Client: The target is a FAS1 domain-containing protein from Hypocreales.

Target sequence: MSPSSSSSSHEAQSQVQPAVLLIDILGTQRSLTTFFSLSRMRPETSEPLADANTKTTVLAPSNVAIEDLPRKPWENPDDYDALGSQAYDGSGGKDRADENMMRFVQAHLVIGHPSPSWEAGVKAKTAAGREIWWEEGKAGGQEGKRIVMPDGVEVERVASRVANGEVWILKGVLNPA

Starting minibinder: GISEKELKELFKETLEKMMPEYKSKVEKIYKKFLKWLKENNLKPSGIYRAYSFYLEFNLFKLQ

Predicted starting complex, target first:
Amino acid sequence: MSPSSSSSSHEAQSQVQPAVLLIDILGTQRSLTTFFSLSRMRPETSEPLADANTKTTVLAPSNVAIEDLPRKPWENPDDYDALGSQAYDGSGGKDRADENMMRFVQAHLVIGHPSPSWEAGVKAKTAAGREIWWEEGKAGGQEGKRIVMPDGVEVERVASRVANGEVWILKGVLNPA
Amino acid sequence: GISEKELKELFKETLEKMMPEYKSKVEKIYKKFLKWLKENNLKPSGIYRAYSFYLEFNLFKLQ
Repeated sequence: MSPSSSSSSHEAQSQVQPAVLLIDILGTQRSLTTFFSLSRMRPETSEPLADANTKTTVLAPSNVAIEDLPRKPWENPDDYDALGSQAYDGSGGKDRADENMMRFVQAHLVIGHPSPSWEAGVKAKTAAGREIWWEEGKAGGQEGKRIVMPDGVEVERVASRVANGEVWILKGVLNPA
Repeated sequence: GISEKELKELFKETLEKMMPEYKSKVEKIYKKFLKWLKENNLKPSGIYRAYSFYLEFNLFKLQ
């Protein structure tokens, strides 16, 4: 302690490097560029990625998983049923699409749990309010894989572990409710 | 119902939120968006079309 406080110019060259956070590394995953872009639209979903004091697990669907959806992430069939093909036109339509988008991203964030580890079978709540857990695959080529339940979505891999959480790449998408 | 000026402002706002690293290229990207609308016989009917372009643009980046 005492020796490190004695040299300001020398101390500037040897300053502690900033911790790497989710916001710093999520954009480096080429397969997650769509999800990362969506996560930055609203502070509710972007702020946890930059918050060093809260641990977040990002259950990020790959670009392929999002592309394979029968509807875009901002689309809700209830909106089409109520409002027809113009459901997302105008400023009211923008607000509906933005809200649906936020819910989509929130379904893939576990904020404040699990830390330091999220063990198999342990229930967690997504930012969308839905209860999920993961199980280890037992057979059928999924041995040693994590499967996010209840949706049954396989984790392709745990891509990163950083100071404020983890990024898991999913082969599919999770439902917000 | 949406004016060209209003569409451009909504497009810029969306781009800045979702892909801030492209903020300096907004004019070029907006021109590509308009060309894409024309080529697909799509009306600029609101943010839904901007989202579709945004997702396709991201997917092209991966290719």

Consultant: Nothing here is measured in a lab; structures and outcomes alike are computed.

Client: Binder L59, in helix 3, rests against target N63 and E67. Does L to F at position 59 make the binder stick better?

Consultant: No, predicted binding is worse, so the starting design remains the current lead. The variant has no reliable pose from which to read contacts. The aromatic ring may be too bulky here.

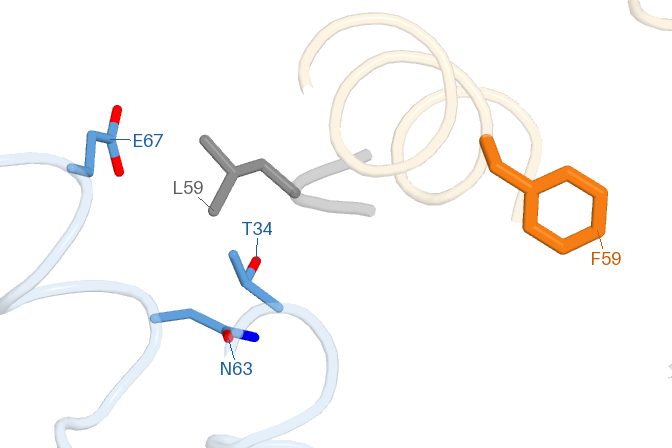
L to F at position 59 is overlaid on the earlier pose near target T34, N63 and E67, with the old side chain gray, the new one orange and target residues blue. These views use one predicted model apiece and draw its polar contacts as dashes; the discussion ignores those that don't recur across predictions.

Client: Does replacing that same leucine, with L to N at position 59, make a weaker binder?

Consultant: Yes, it is predicted to be weaker, again with an uncertain pose. Asparagine is close to leucine in size but polar, so the site may need both leucine's shape and its hydrophobicity.

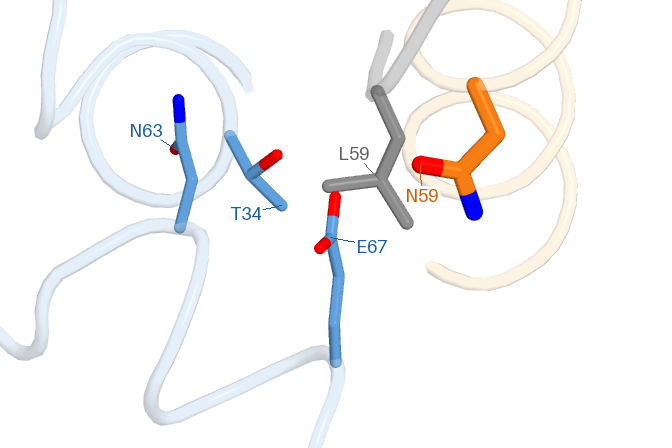
L to N at position 59 is shown with target T34, N63 and E67.

Client: Binder E13 grazes target K94, S45 grazes D89 and G90, and L55 packs against T34 and W74. Do E to R at position 13, S to E at position 45 and L to A at position 55 make the association less stable?

Consultant: Yes, it is predicted to be less stable, and no dependable pose emerges. Alanine removes hydrophobic surface, and both new charges could meet like charges on the target, but these effects cannot be separated.

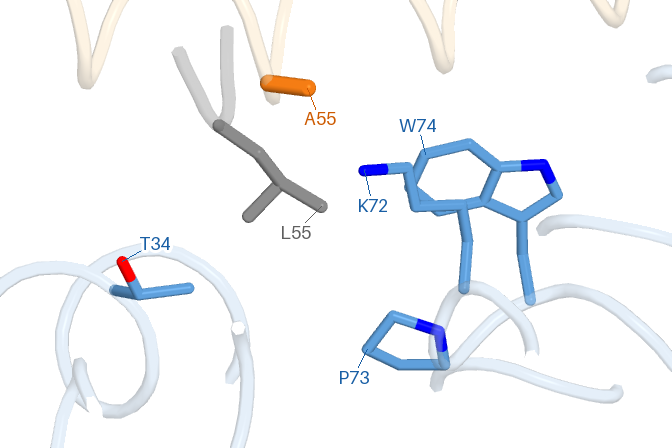
L to A at position 55 is overlaid on the earlier pose near target T34, K72, P73 and W74.

Client: Binder Y22 sits in a loop without steady target contact. Which direction does affinity move with Y to K at position 22?

Consultant: Sharply upward in the prediction, making this the current lead. K22 has no steady contact either, but the pose shifts. Binder K17 now meets target M41, Y48 meets A97 and Y51 meets K94, while binder P20 leaves target R40, Y51 leaves W74 and L55 leaves T34. The effect seems indirect, perhaps through the loop's shape.

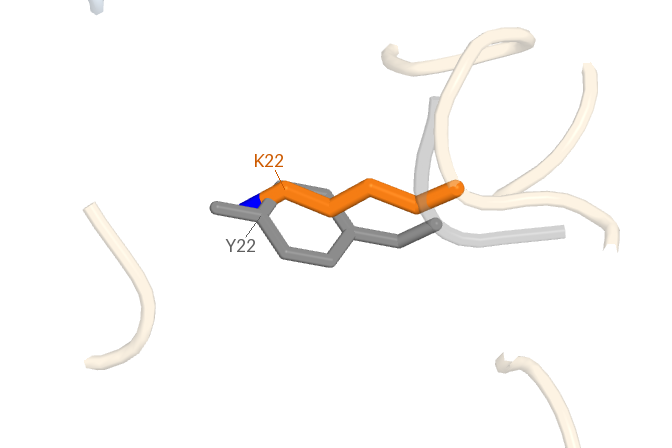
Y to K at position 22 is shown, with no target residue close enough to draw.

Client: In the current lead, neither loop residue S24 nor N58 in helix 3 holds a target contact. Do S to G at position 24 and N to L at position 58 reduce binding?

Consultant: No, they increase predicted binding, and both carry forward. Neither new residue engages the target, yet binder P20 regains target R40, Y48 reaches G93 and F60 reaches K72. Glycine may ease a turn and leucine may steady the helix, though neither is assessed alone.

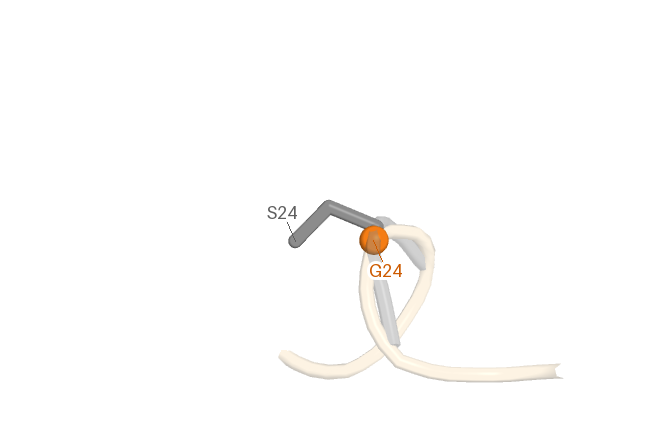
S to G at position 24 is shown, with no target residue within drawing range.

Client: In helix 3, I47 brushes target G90 and S91, S52 hydrogen-bonds to W74, and L55 packs against W74 and M101. Is binding diminished with I to P at position 47, S to K at position 52 and L to I at position 55?

Consultant: Yes, predicted binding is diminished. P47 loses touch with the target, K52 lies against W74 without the hydrogen bond, and I55 keeps leucine's partners. Binder Y48 gains target K94, and R49 forms a salt bridge with D89, but these do not compensate. Proline and isoleucine's branching could each disturb the helix.

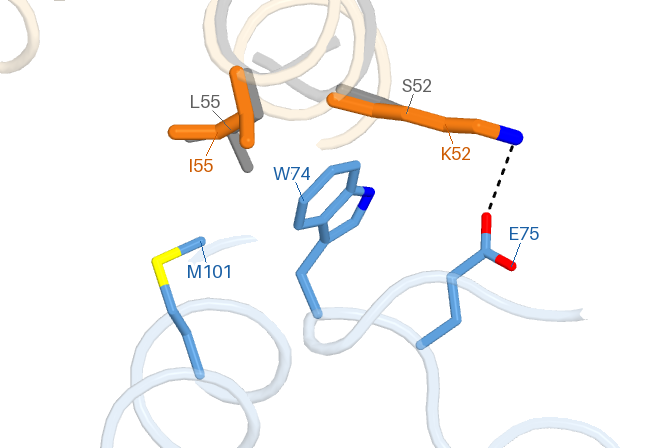
L to I at position 55 and S to K at position 52 are shown with target W74, E75 and M101.

Client: The current lead still has L55 against target W74 and M101. Does L to Y at position 55 improve binding?

Consultant: No, predicted binding is far worse. Y55 keeps both partners and hydrogen-bonds to target D98, but binder Y51 loses its own hydrogen bond and packing there, and Y48 loses target G93. The larger ring appears to displace a well-placed neighbor, so a new hydrogen bond need not be a gain.

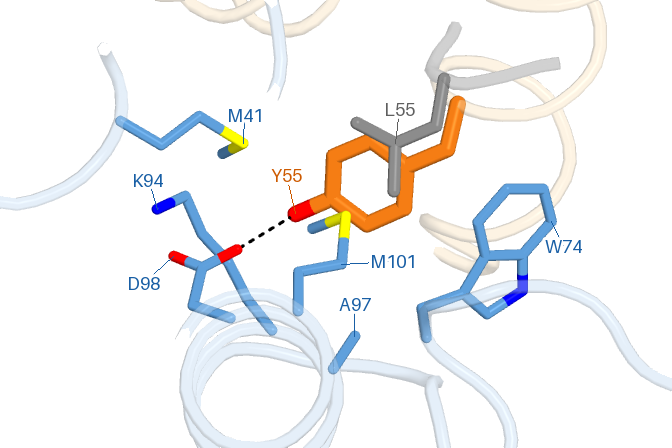
L to Y at position 55 is shown among target M41, W74, K94, A97, D98 and M101.

Client: Binder S52 hydrogen-bonds to target W74. Does S to R at position 52 weaken the binder?

Consultant: No, predicted binding is about unchanged, and the current lead stands. R52 packs against W74 instead, which may offset the lost hydrogen bond.

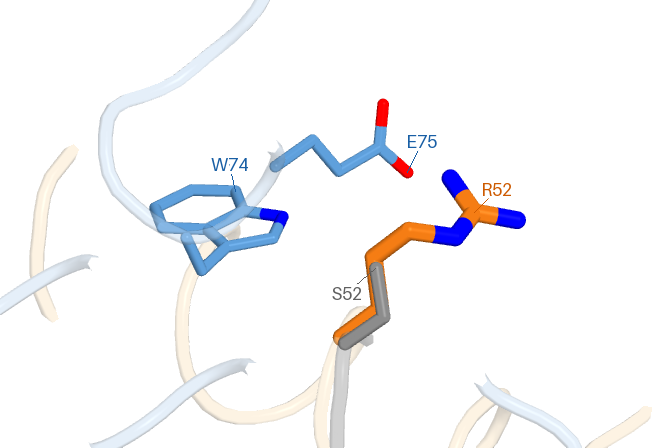
S to R at position 52 is shown with target W74 and E75.

Client: Binder L55 touches target W74 and M101, while F60 touches I66, E67, K72 and W74. Do L to F at position 55 and F to M at position 60 destabilize the association?

Consultant: Yes, the modelled association is much less stable. F55 keeps only W74, and M60 only E67. Binder Y48 trades target G93 for a hydrogen bond to E75, Y51 loses M101, and S52 loses its bond to W74. Crowding at 55 and the missing ring at 60 could both contribute.

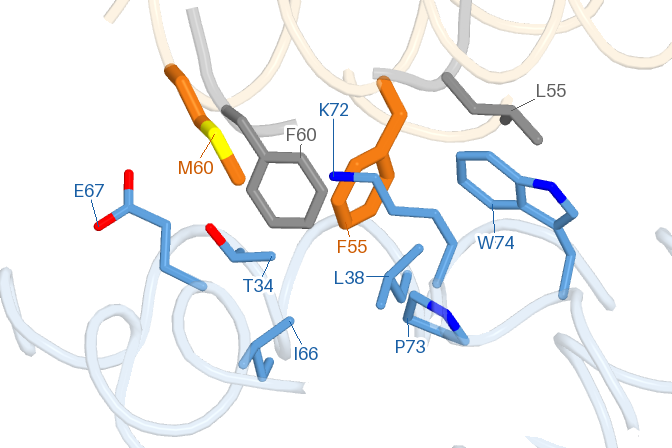
L to F at position 55 and F to M at position 60 are shown with target T34, L38, I66, E67, K72, P73 and W74.

Client: In helix 1, L10 packs against target K94, and K17 skims R40 and M41. Terminal Q63 packs and hydrogen-bonds with T33. Where does affinity go with L to D at position 10, K to A at position 17 and Q to N at position 63?

Consultant: Predicted affinity stays about put, so none is kept. D10 only grazes K94, A17 still skims its partners, and the shorter N63 lets go of T33. Meanwhile, binder I47 and Y48 gain backbone hydrogen bonds with target D89, and Y48 bonds to Y88. Gains and losses may cancel.

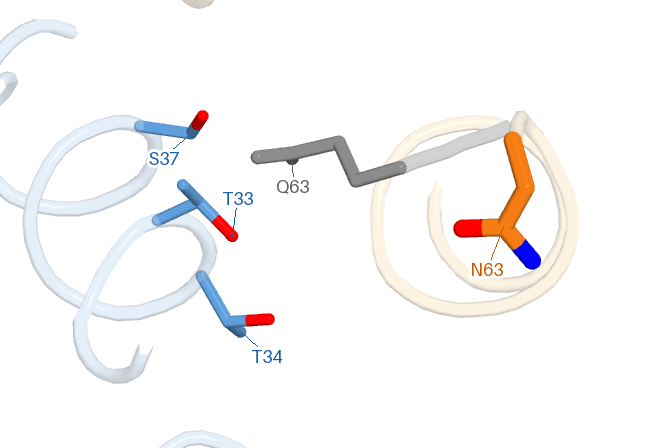
Q to N at position 63 is shown with target T33, T34 and S37.

Client: Binder S45, in the loop before helix 3, now lacks steady target contact. Does S to D at position 45 reduce binding?

Consultant: No, predicted binding holds, and the current lead stays. D45 also makes no lasting contact, which probably explains why the charge is tolerated.

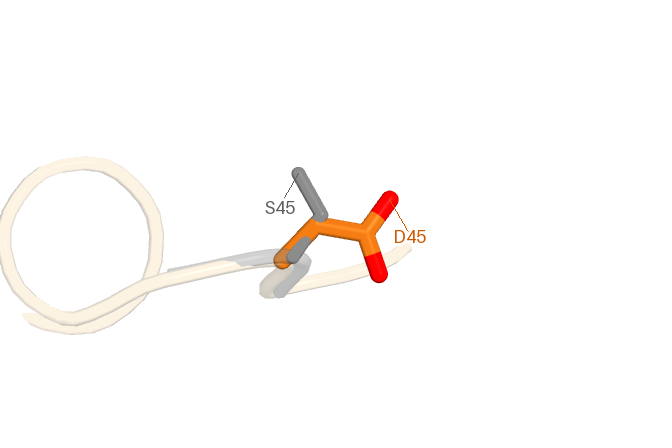
S to D at position 45 is shown, with no target residue near enough to draw.

Client: Loop residue K23 and V26 in helix 2 have no steady target contacts, and S52 bonds to target W74. Is binding diminished with K to A at position 23, V to S at position 26 and S to R at position 52?

Consultant: No, predicted binding is enhanced, and this becomes the current lead. A23 and S26 stay off the interface. R52 packs against target Y88, hydrogen-bonds to its backbone and forms a salt bridge with D89. Since arginine alone makes little difference, the other substitutions may help it reach these partners, or contribute independently.

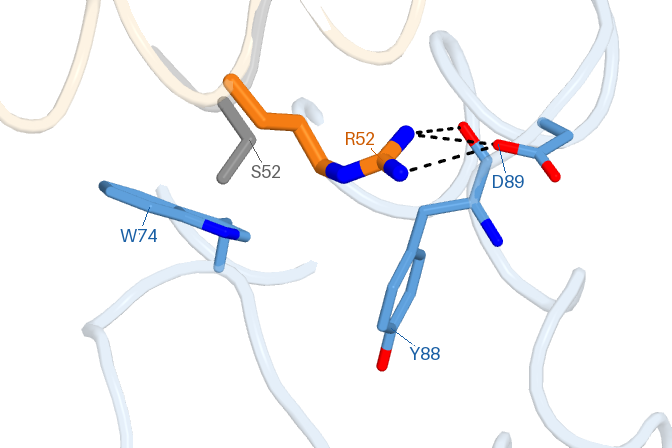
S to R at position 52 is shown with target W74, Y88 and D89.

Client: Binder E21 forms a salt bridge with target R40, R52 holds Y88 and D89, and L55 meets W74 and M101. Does the binder stick better with E to D at position 21, R to Q at position 52 and L to Y at position 55?

Consultant: No, predicted binding is much worse. D21 keeps its salt bridge, while neutral Q52 retains only the bond to Y88's backbone. Y55 again takes target D98 from binder Y51. That substitution is costly alone, so it likely explains at least part of the drop.

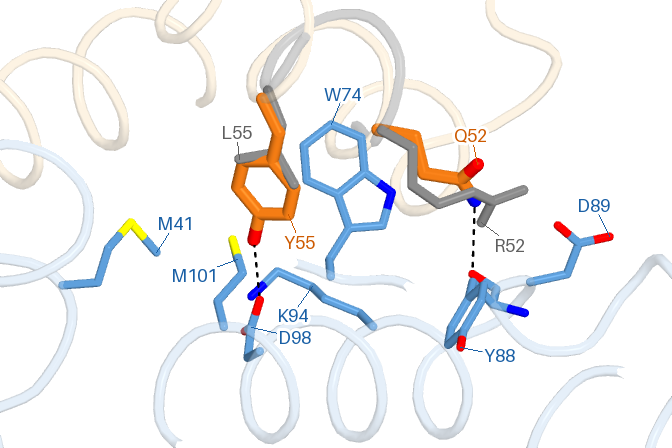
L to Y at position 55 and R to Q at position 52 are shown with target M41, W74, Y88, D89, K94, D98 and M101.

Client: In the loop after helix 1, M19 lightly touches target S37 and R40, and P20 packs against R40. Do M to E at position 19 and P to D at position 20 make a weaker binder?

Consultant: Yes, far weaker in the prediction. E19 gains a hydrogen bond to S37 and a salt bridge with R40, while D20 only brushes R40. Those contacts hardly explain such a loss. Removing proline's rigidity, or crowding negative charges beside binder E21, may unsettle the loop.

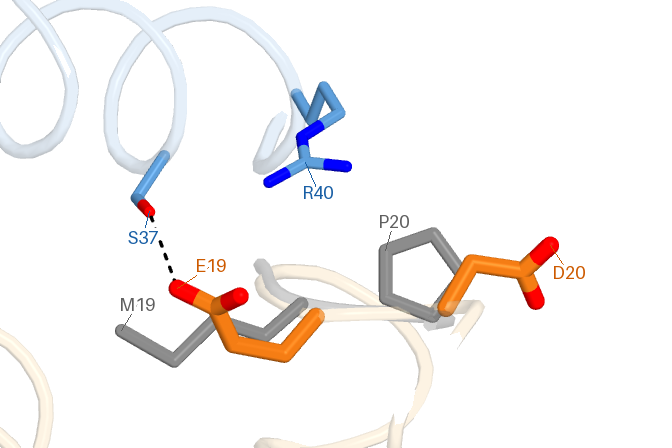
M to E at position 19 and P to D at position 20 are shown with target S37 and R40.

Client: Binder Q63 still packs and hydrogen-bonds with target T33. Does Q to S at position 63 make the association less stable?

Consultant: No, predicted stability is about the same, and the current lead stands. S63 loses T33, while binder F60 picks up target T34. The terminal contact looks dispensable.

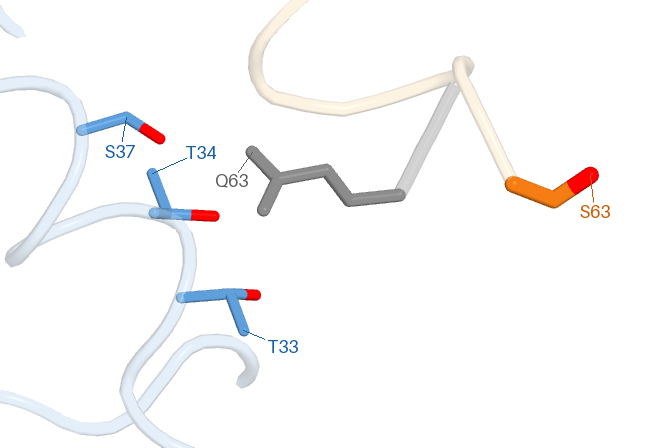
Q to S at position 63 is shown with target T33, T34 and S37.

Client: Binder L59 now packs against target T34 and L38, with a backbone hydrogen bond to T34. Which way does affinity move with L to K at position 59?

Consultant: Steeply downward in the prediction, with no trustworthy pose. A charge probably suits this partly hydrophobic spot poorly. Together with the phenylalanine and asparagine variants, this suggests a need for a compact, nonpolar side chain.

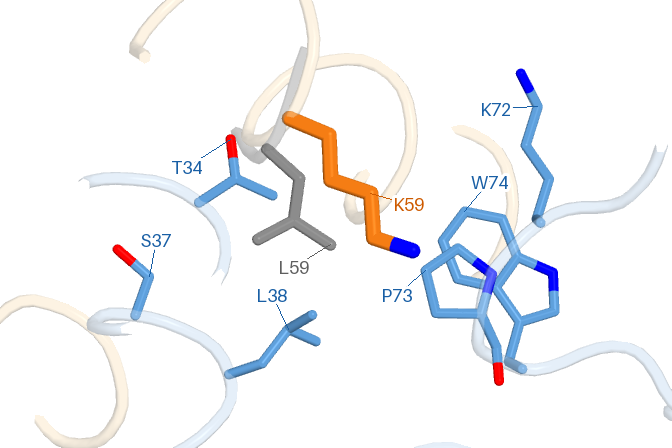
L to K at position 59 is overlaid on the earlier pose near target T34, S37, L38, K72, P73 and W74.

Client: Which design is best overall?

Consultant: The current lead, which has a confidently modelled interface and far better predicted binding than the start. It carries K22, A23, G24, S26, R52 and L58.

Final sequence: GISEKELKELFKETLEKMMPEKAGKSEKIYKKFLKWLKENNLKPSGIYRAYRFYLEFLLFKLQ

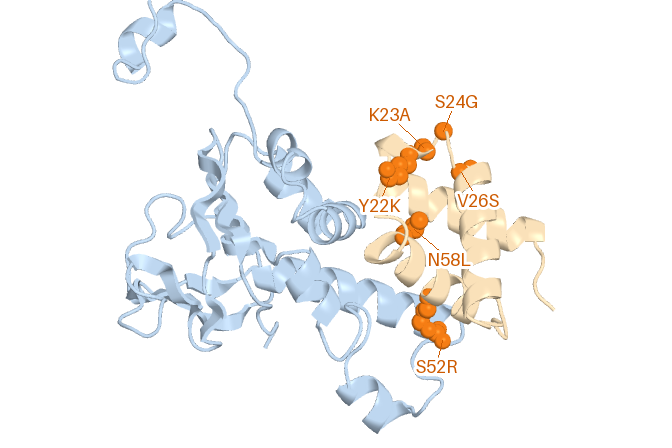
The final complex shows the target in pale blue and the binder in pale orange, with side chains that differ from the start as orange spheres.

Client: What does this target want from a binder?

Consultant: The predictions favor a hydrophobic face on helix 3, with binder L55 against target W74 and M101, L59 against T34 and L38, and F60 against I66, E67, P73 and W74. Polar contacts flank it: binder Y51 bonds to target D98, R52 pairs with D89, and E56 pairs with K72, while Y48 covers G90, S91 and K94. In a second patch, binder M18 meets target S37, L38 and M41, and P20 and E21 engage R40. Of these, M18, Y48, Y51 and E56 are never varied, and F60 changes only alongside another residue.

The predictions disfavor replacing either leucine, especially with a tyrosine at 55 that competes with Y51 or a charge at 59, and they disfavor an acidic pair at 19 and 20. Positions 45 and 63 tolerate the small polar residues tried. Every predicted improvement includes a substitution in the binder's 22 to 26 stretch, which suggests that residues off the interface matter for how the contacting ones are presented.